# Side-chain changes in a minibinder against a Caldilineaceae glutaredoxin family protein

The site on this glutaredoxin family protein from Caldilineaceae mixes exposed nonpolar side chains with charged ones. A binder must cover the former without leaving polar groups buried and unpaired. All structures and binding effects described here are computed, not measured.

Target sequence: MTEPTIVIYTTTLCPDCWRVKSVLAKLGMAYGEVDILKDPEGGEEMVRRSGQRHVPTLVLPDGSVLVEPDNLTLLEAIAPLLT

Starting design, a 94-residue minibinder: SLHMSPEEAYEMFRNNIRKHGEIFIDLEISEELARKYAREFVEEIIDEYPDSLERVLNEREEIVEEMDSPEERRKMREFLNIFLEVFEEVKAER

The two are predicted to dock like this:
């Protein structure tokens, strides 16, 4: 059974990546991280799922993809996951 | 790996750290998360660009002065002091 978590494709030294992770952490939401510079296969996976090589890219448990979301877009997309 | 001159690294780190500090302020990020981030940042670059990072931190009051209000200046100083503490800790481990 796959774990139903948010996956974030990131790099180190990425302020927007930290912004997104900080929002999720503040809401107590679990997420997995894939650093695309340290994990080339993860970067290829991100491109397959989003069509782009932009970070942060999030994949939600339902398979939907957010590319570089602002905080409003992020919060609207994850609100159903907050129960 | 990064291909930067020391001056390019300084400029990139300064801009990057300031942006993270603004996020720390705007989202009211905990000290714990800020410290975790700072450690990841320092560990990524300290072996290649220690002098450029140290320069940013030595000049941190310049970043503080760019903030709009006394409260924002206080919070930015708090963030940069966390960063400095982490820099010194990682340096000592080397």
């Amino acid at each position: 059974m796959t774990e139903p978590t948010i996956v974030i494709y990131t790099t180190t030294l990425c302020p927007d990546c930290w912004r997104v992770k900080s929002v999720l952490a503040k809401l107590g939401m679990a997420y997995g991280e894939v650093d695309i510079l340290k994990d080339p296969e993860g970067g290829e996976e991100m491109v397959r799922r989003s069509g782009q090589r932009h970070v942060p890219t999030l994949v939600l448990p339902d398979g939907s993809v957010l590319v570089e979301p602002d905080n409003l877009t992020l919060l609207e997309a994850i609100a159903p996951l907050l129960t | 790996s990064l291909h930067m001159s020391p001056e390019e690294a300084y400029e990139m780190f300064r801009n990057n750290i300031r942006k993270h500090g603004e996020i720390f302020i705007d989202l009211e990020i905990s000290e714990e998360l800020a410290r975790k981030y700072a450690r990841e940042f320092v560990e990524e670059i300290i072996d290649e660009y220690p002098d450029s990072l140290e320069r940013v931190l030595n000049e941190r009051e310049e970043i503080v002065e760019e903030m709009d209000s006394p409260e924002e200046r206080r919070k930015m100083r708090e963030f940069l002091n966390i960063f400095l503490e982490v820099f010194e800790e990682v340096k000592a481990e080397r």

Each candidate is made from the reference, the best design so far, and compared with it. Residues belong to the binder unless assigned to the target.

Candidate 1. With E28T, E40L and E44Q, predicted binding comes out far weaker than for the reference. Loop residue E28 and helix 2 residue E40 only graze the target, whereas E44, also in helix 2, rests on target T12 and forms a salt bridge with target K38. Glutamine cannot supply that charge, which may matter, but the candidate has no reliable pose and the changes cannot be separated.

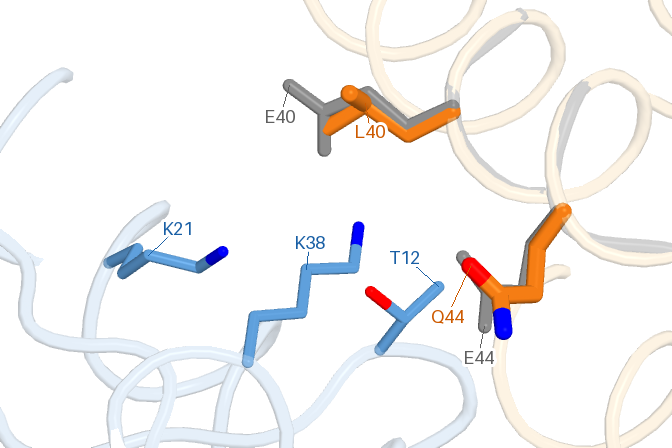
E44Q and E40L, laid onto the earlier pose near target T12, K21 and K38, with old side chains gray, new ones orange and target residues blue. In every panel, a dashed line is a polar contact in that particular model; some don't hold up in repeat predictions, and the text doesn't count them.

Candidate 2. Introduced together, H20F, A34D and E40K produce a large predicted loss in binding. In the reference, H20 in helix 1 lies against target P15 and W18, and A34 in helix 2 skims that tryptophan. An aspartate beside the indole could be costly, although no dependable pose is available to assign blame.

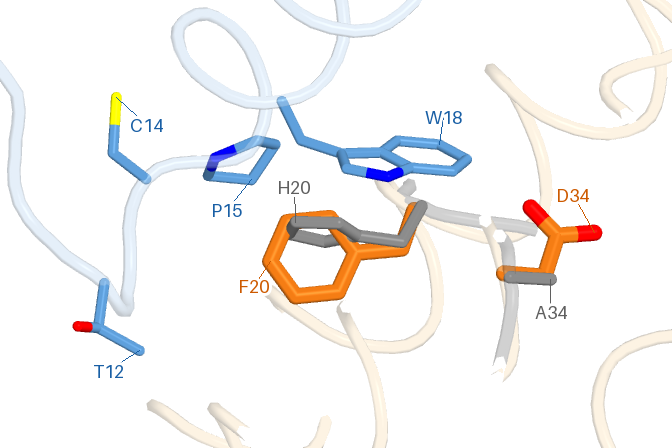
H20F and A34D beside target T12, C14, P15 and W18.

Candidate 3. L27A shifts predicted binding very unfavorably. This helix 1 leucine lies along target R19, and its backbone hydrogen-bonds to target K26. Alanine keeps the backbone, so the missing nonpolar bulk probably explains why the complex can no longer be modelled with confidence.

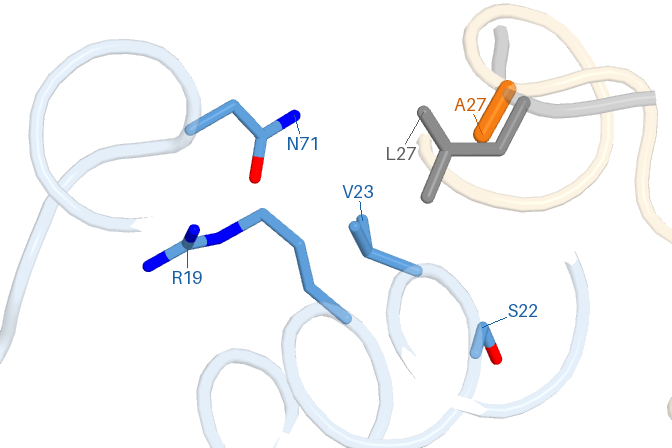
L27A near target R19, S22, V23 and N71.

Candidate 4. The modelled interaction of the F41T variant loses strength against the reference. F41 in helix 2 covers target L13. Small, polar threonine probably cannot replace that cover, and the pose becomes uncertain.

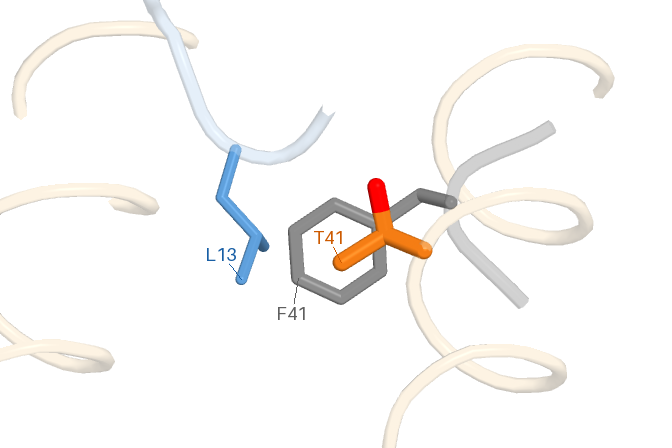
F41T beside target L13.

Candidate 5. With A34R, predicted binding comes out far weaker, and no trustworthy pose emerges. The alanine makes only marginal contact with target W18, which suggests that a small contact can mark a place with little tolerance for bulk or charge.

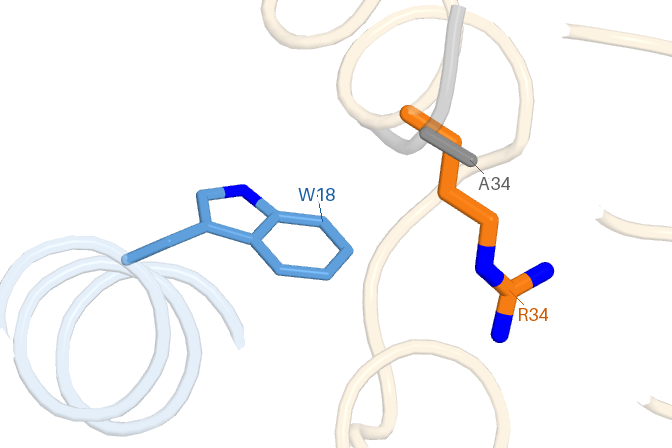
A34R, laid onto the earlier pose next to target W18.

Candidate 6. F24K produces essentially no net change in predicted binding. In helix 1, the phenylalanine grazes target W18, while lysine packs against it, presumably through its methylene groups. I45 also gains contact with target L13, but the starting design remains the reference.

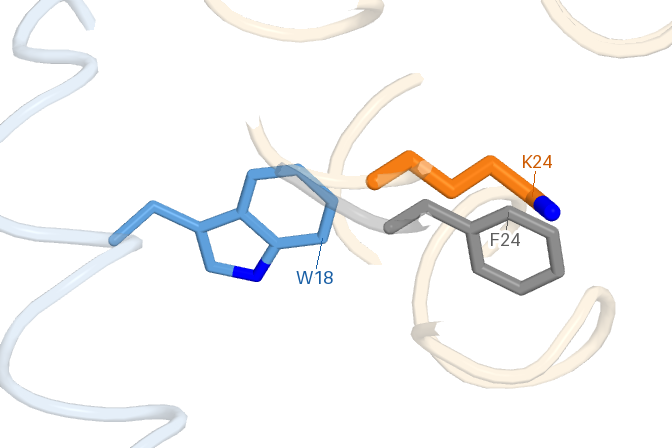
F24K beside target W18.

Candidate 7. Y37H shifts predicted binding very favorably. Both rings pack against target W18 from helix 2, and F79 now reaches the tryptophan as well. The smaller imidazole may let the binder settle more closely around it. This candidate becomes the reference.

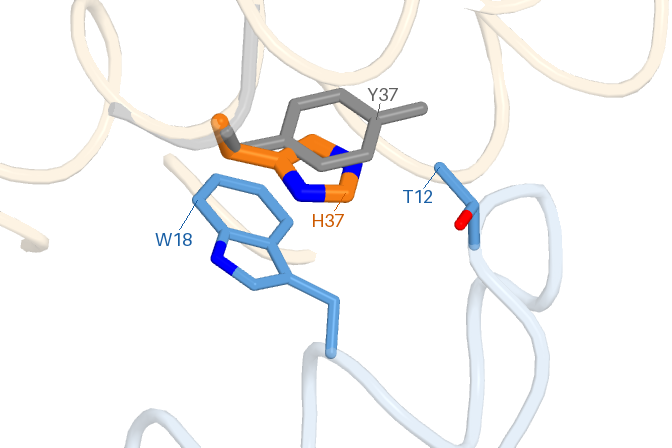
Y37H near target T12 and W18.

Candidate 8. The variant carrying F24I, L27Y and H37L loses much of its modelled binding strength. In the reference, F24 and H37 both lie against target W18, and L27 against target R19. Removing two rings from around the tryptophan is a plausible cause, but without a credible pose the tyrosine cannot be excluded.

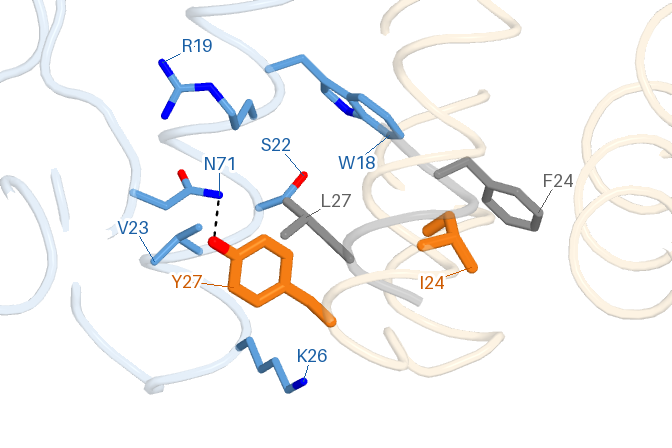
L27Y and F24I near target W18, R19, S22 and K26.

Candidate 9. With P50E, predicted binding comes out about equal to the reference. Neither residue makes lasting contact with the target from this helix 3 position, and the change is not kept.

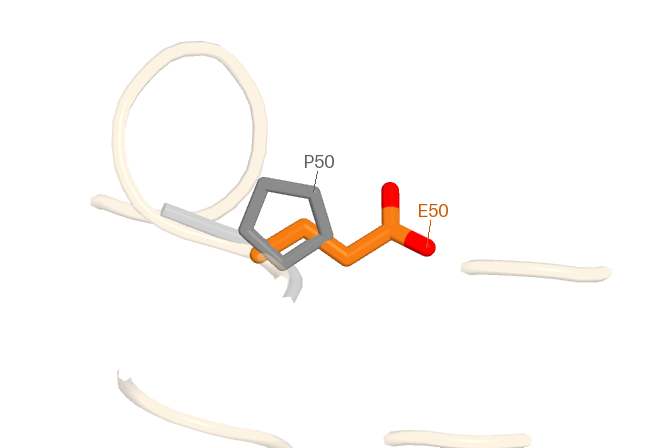
P50E, with no target residue close enough to be drawn.

Candidate 10. N16W, A34F and H37Q together produce a large predicted loss in binding. N16 in helix 1 hydrogen-bonds to the backbone of target L13 and touches target P15. The changes replace that amide, enlarge position 34 and remove the ring at 37. Any could contribute, and the pose is too uncertain to tell.

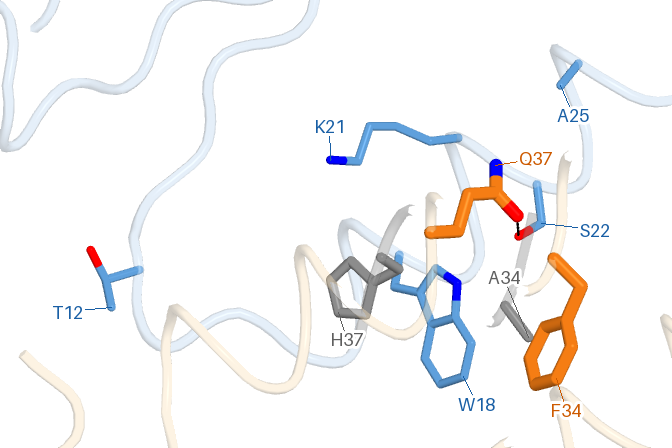
H37Q and A34F near target T12, W18, K21 and S22.

Candidate 11. L2K, H20M and E28D leave predicted binding about where it was and are not kept. Methionine preserves the histidine's packing on target P15 and W18, consistent with a site that accepts nonpolar groups. Loop residue 2 gives up a faint contact with target L13, and residue 28 still only brushes target K26.

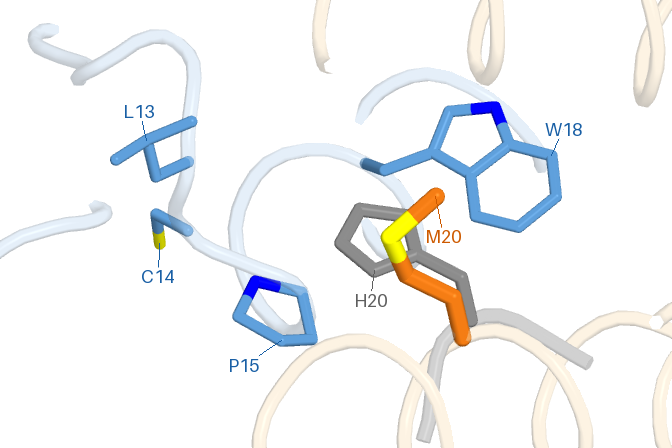
H20M beside target L13, C14, P15 and W18.

Candidate 12. The modelled interaction of the N16S, H20Q and E28T variant loses strength. Serine retains the hydrogen bond to the backbone of target L13, glutamine still meets target W18, and residue 28 stays peripheral. However, both 16 and 20 lose contact with target P15, so reduced cover of the proline is a likely explanation.

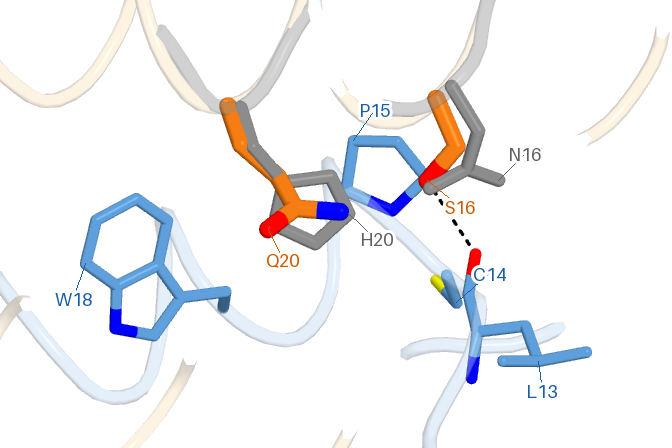
H20Q and N16S beside target L13, C14, P15 and W18.

Candidate 13. With F24N, predicted binding comes out far weaker. Asparagine scarcely reaches target W18, and F79 loses its contact there too. Since lysine is tolerated here in the starting design, the requirement seems to be enough hydrocarbon to reach the indole, aromatic or not.

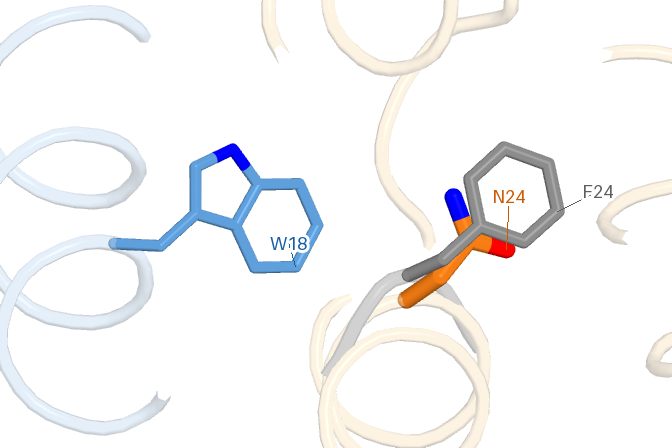
F24N beside target W18.

Candidate 14. L27F, E44T and I45T together produce a large predicted loss in binding. F27 keeps the leucine's contacts and adds target N71, T45 in helix 2 still meets target L13, and L2 and M12 gain packing on that leucine. Yet the salt bridge from 44 to target K38 disappears, as does the hydrogen bond from N16 to target L13. These polar losses may outweigh the added packing.

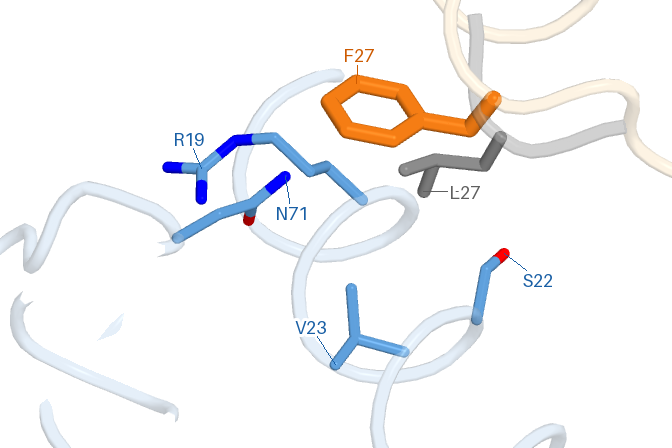
L27F near target R19, S22, V23 and N71.

Candidate 15. H20F shifts predicted binding favorably. Histidine contacts target P15 and W18, while phenylalanine spans target L13 and C14 as well, apparently a better match for this nonpolar patch. L2 gains packing on target L13, and E44 stops packing on target T12. The loss in candidate 2 therefore probably reflects the accompanying changes or the earlier background. This candidate becomes the reference.

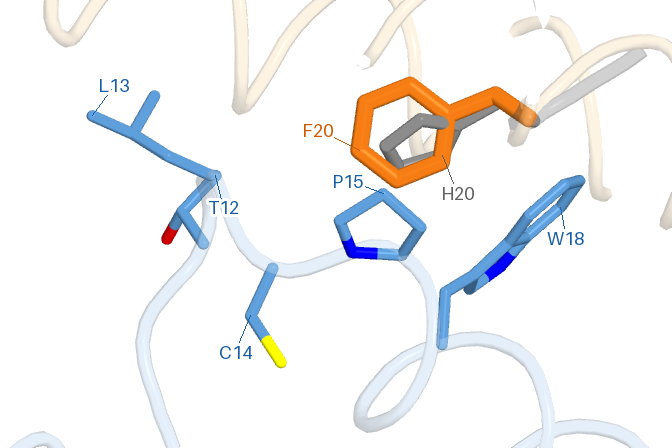
H20F beside target L13, C14, P15 and W18.

Candidate 16. The E66L variant keeps roughly the modelled strength of the reference. Neither side chain engages the target steadily from helix 3, and the change is not adopted.

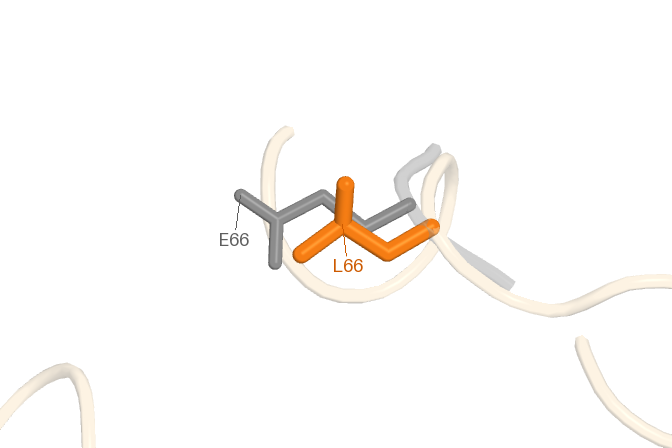
E66L, with no target residue close enough to be drawn.

Candidate 17. With M12R, predicted binding comes out weaker. The helix 1 methionine lightly touches target L13, and arginine makes no stable contact. So small a contact explains little, though a charge may be unwelcome near this nonpolar patch.

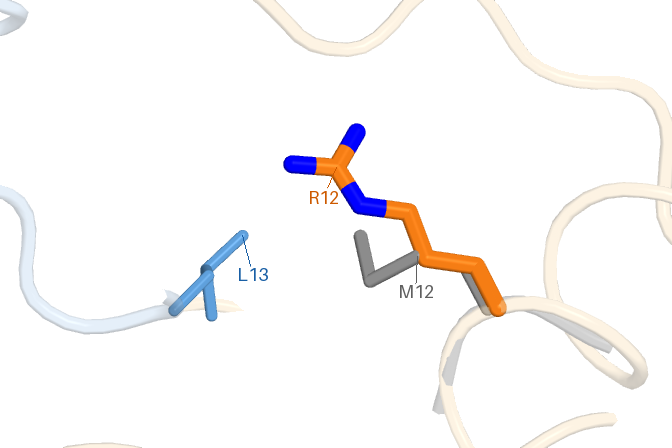
M12R near target L13.

Candidate 18. I45V, E71R and F83W together produce a predicted gain in binding. The shorter valine nearly withdraws from target L13, E44 loses packing there, and H37 gains a hydrogen bond to the backbone of target T12. Positions 71 and 83 in helix 4 have no persistent target contact before or after. The new bond may account for the gain, but no single change can be credited. All three are kept.

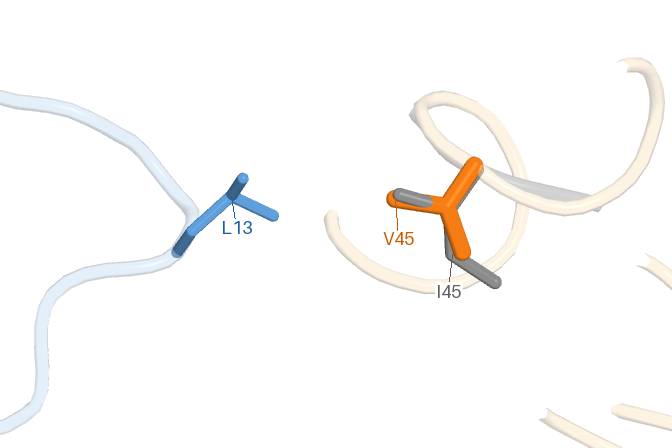
I45V beside target L13.

The best design overall carries H20F, Y37H, I45V, E71R and F83W. Its interface is modelled with confidence, and its predicted binding is far better than that of the starting design.

Final design: SLHMSPEEAYEMFRNNIRKFGEIFIDLEISEELARKHAREFVEEVIDEYPDSLERVLNEREEIVEEMDSPRERRKMREFLNIWLEVFEEVKAER

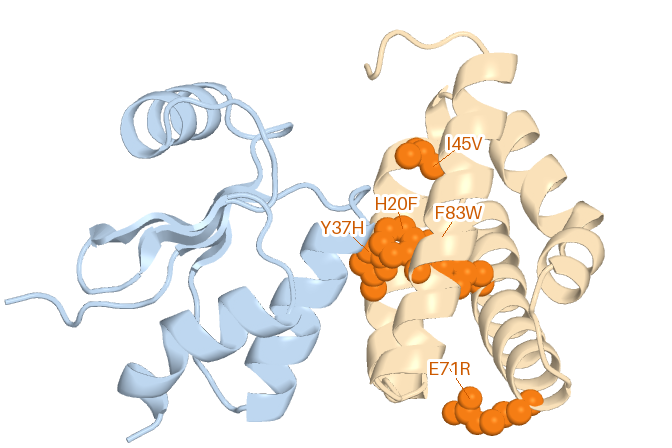
The final complex, with the target pale blue, the binder pale orange and side chains that differ from the start as orange spheres.

The predictions favor close nonpolar cover of target L13, P15 and W18. Phenylalanine at 20 spans all three, F41 covers the leucine, and I23 lies across target P15, W18 and R19. Around the tryptophan, they favor histidine over tyrosine at 37, a side chain with ample hydrocarbon at 24, and alanine at 34. Leucine at 27 supplies bulk against target R19.

Hydrogen bonds from N16 and H37 to the target backbone border this patch. Every candidate that replaces E44 fares poorly, but always with other changes, and in the final model it hydrogen-bonds to target T12 near the like-charged target D35, without its original salt bridge.

The predictions argue against short replacements at 24, 27 and 41, against arginine at 12 or 34, and, less certainly, against uncovering target P15. The changes at 50 and 66, away from the interface, offer no predicted benefit.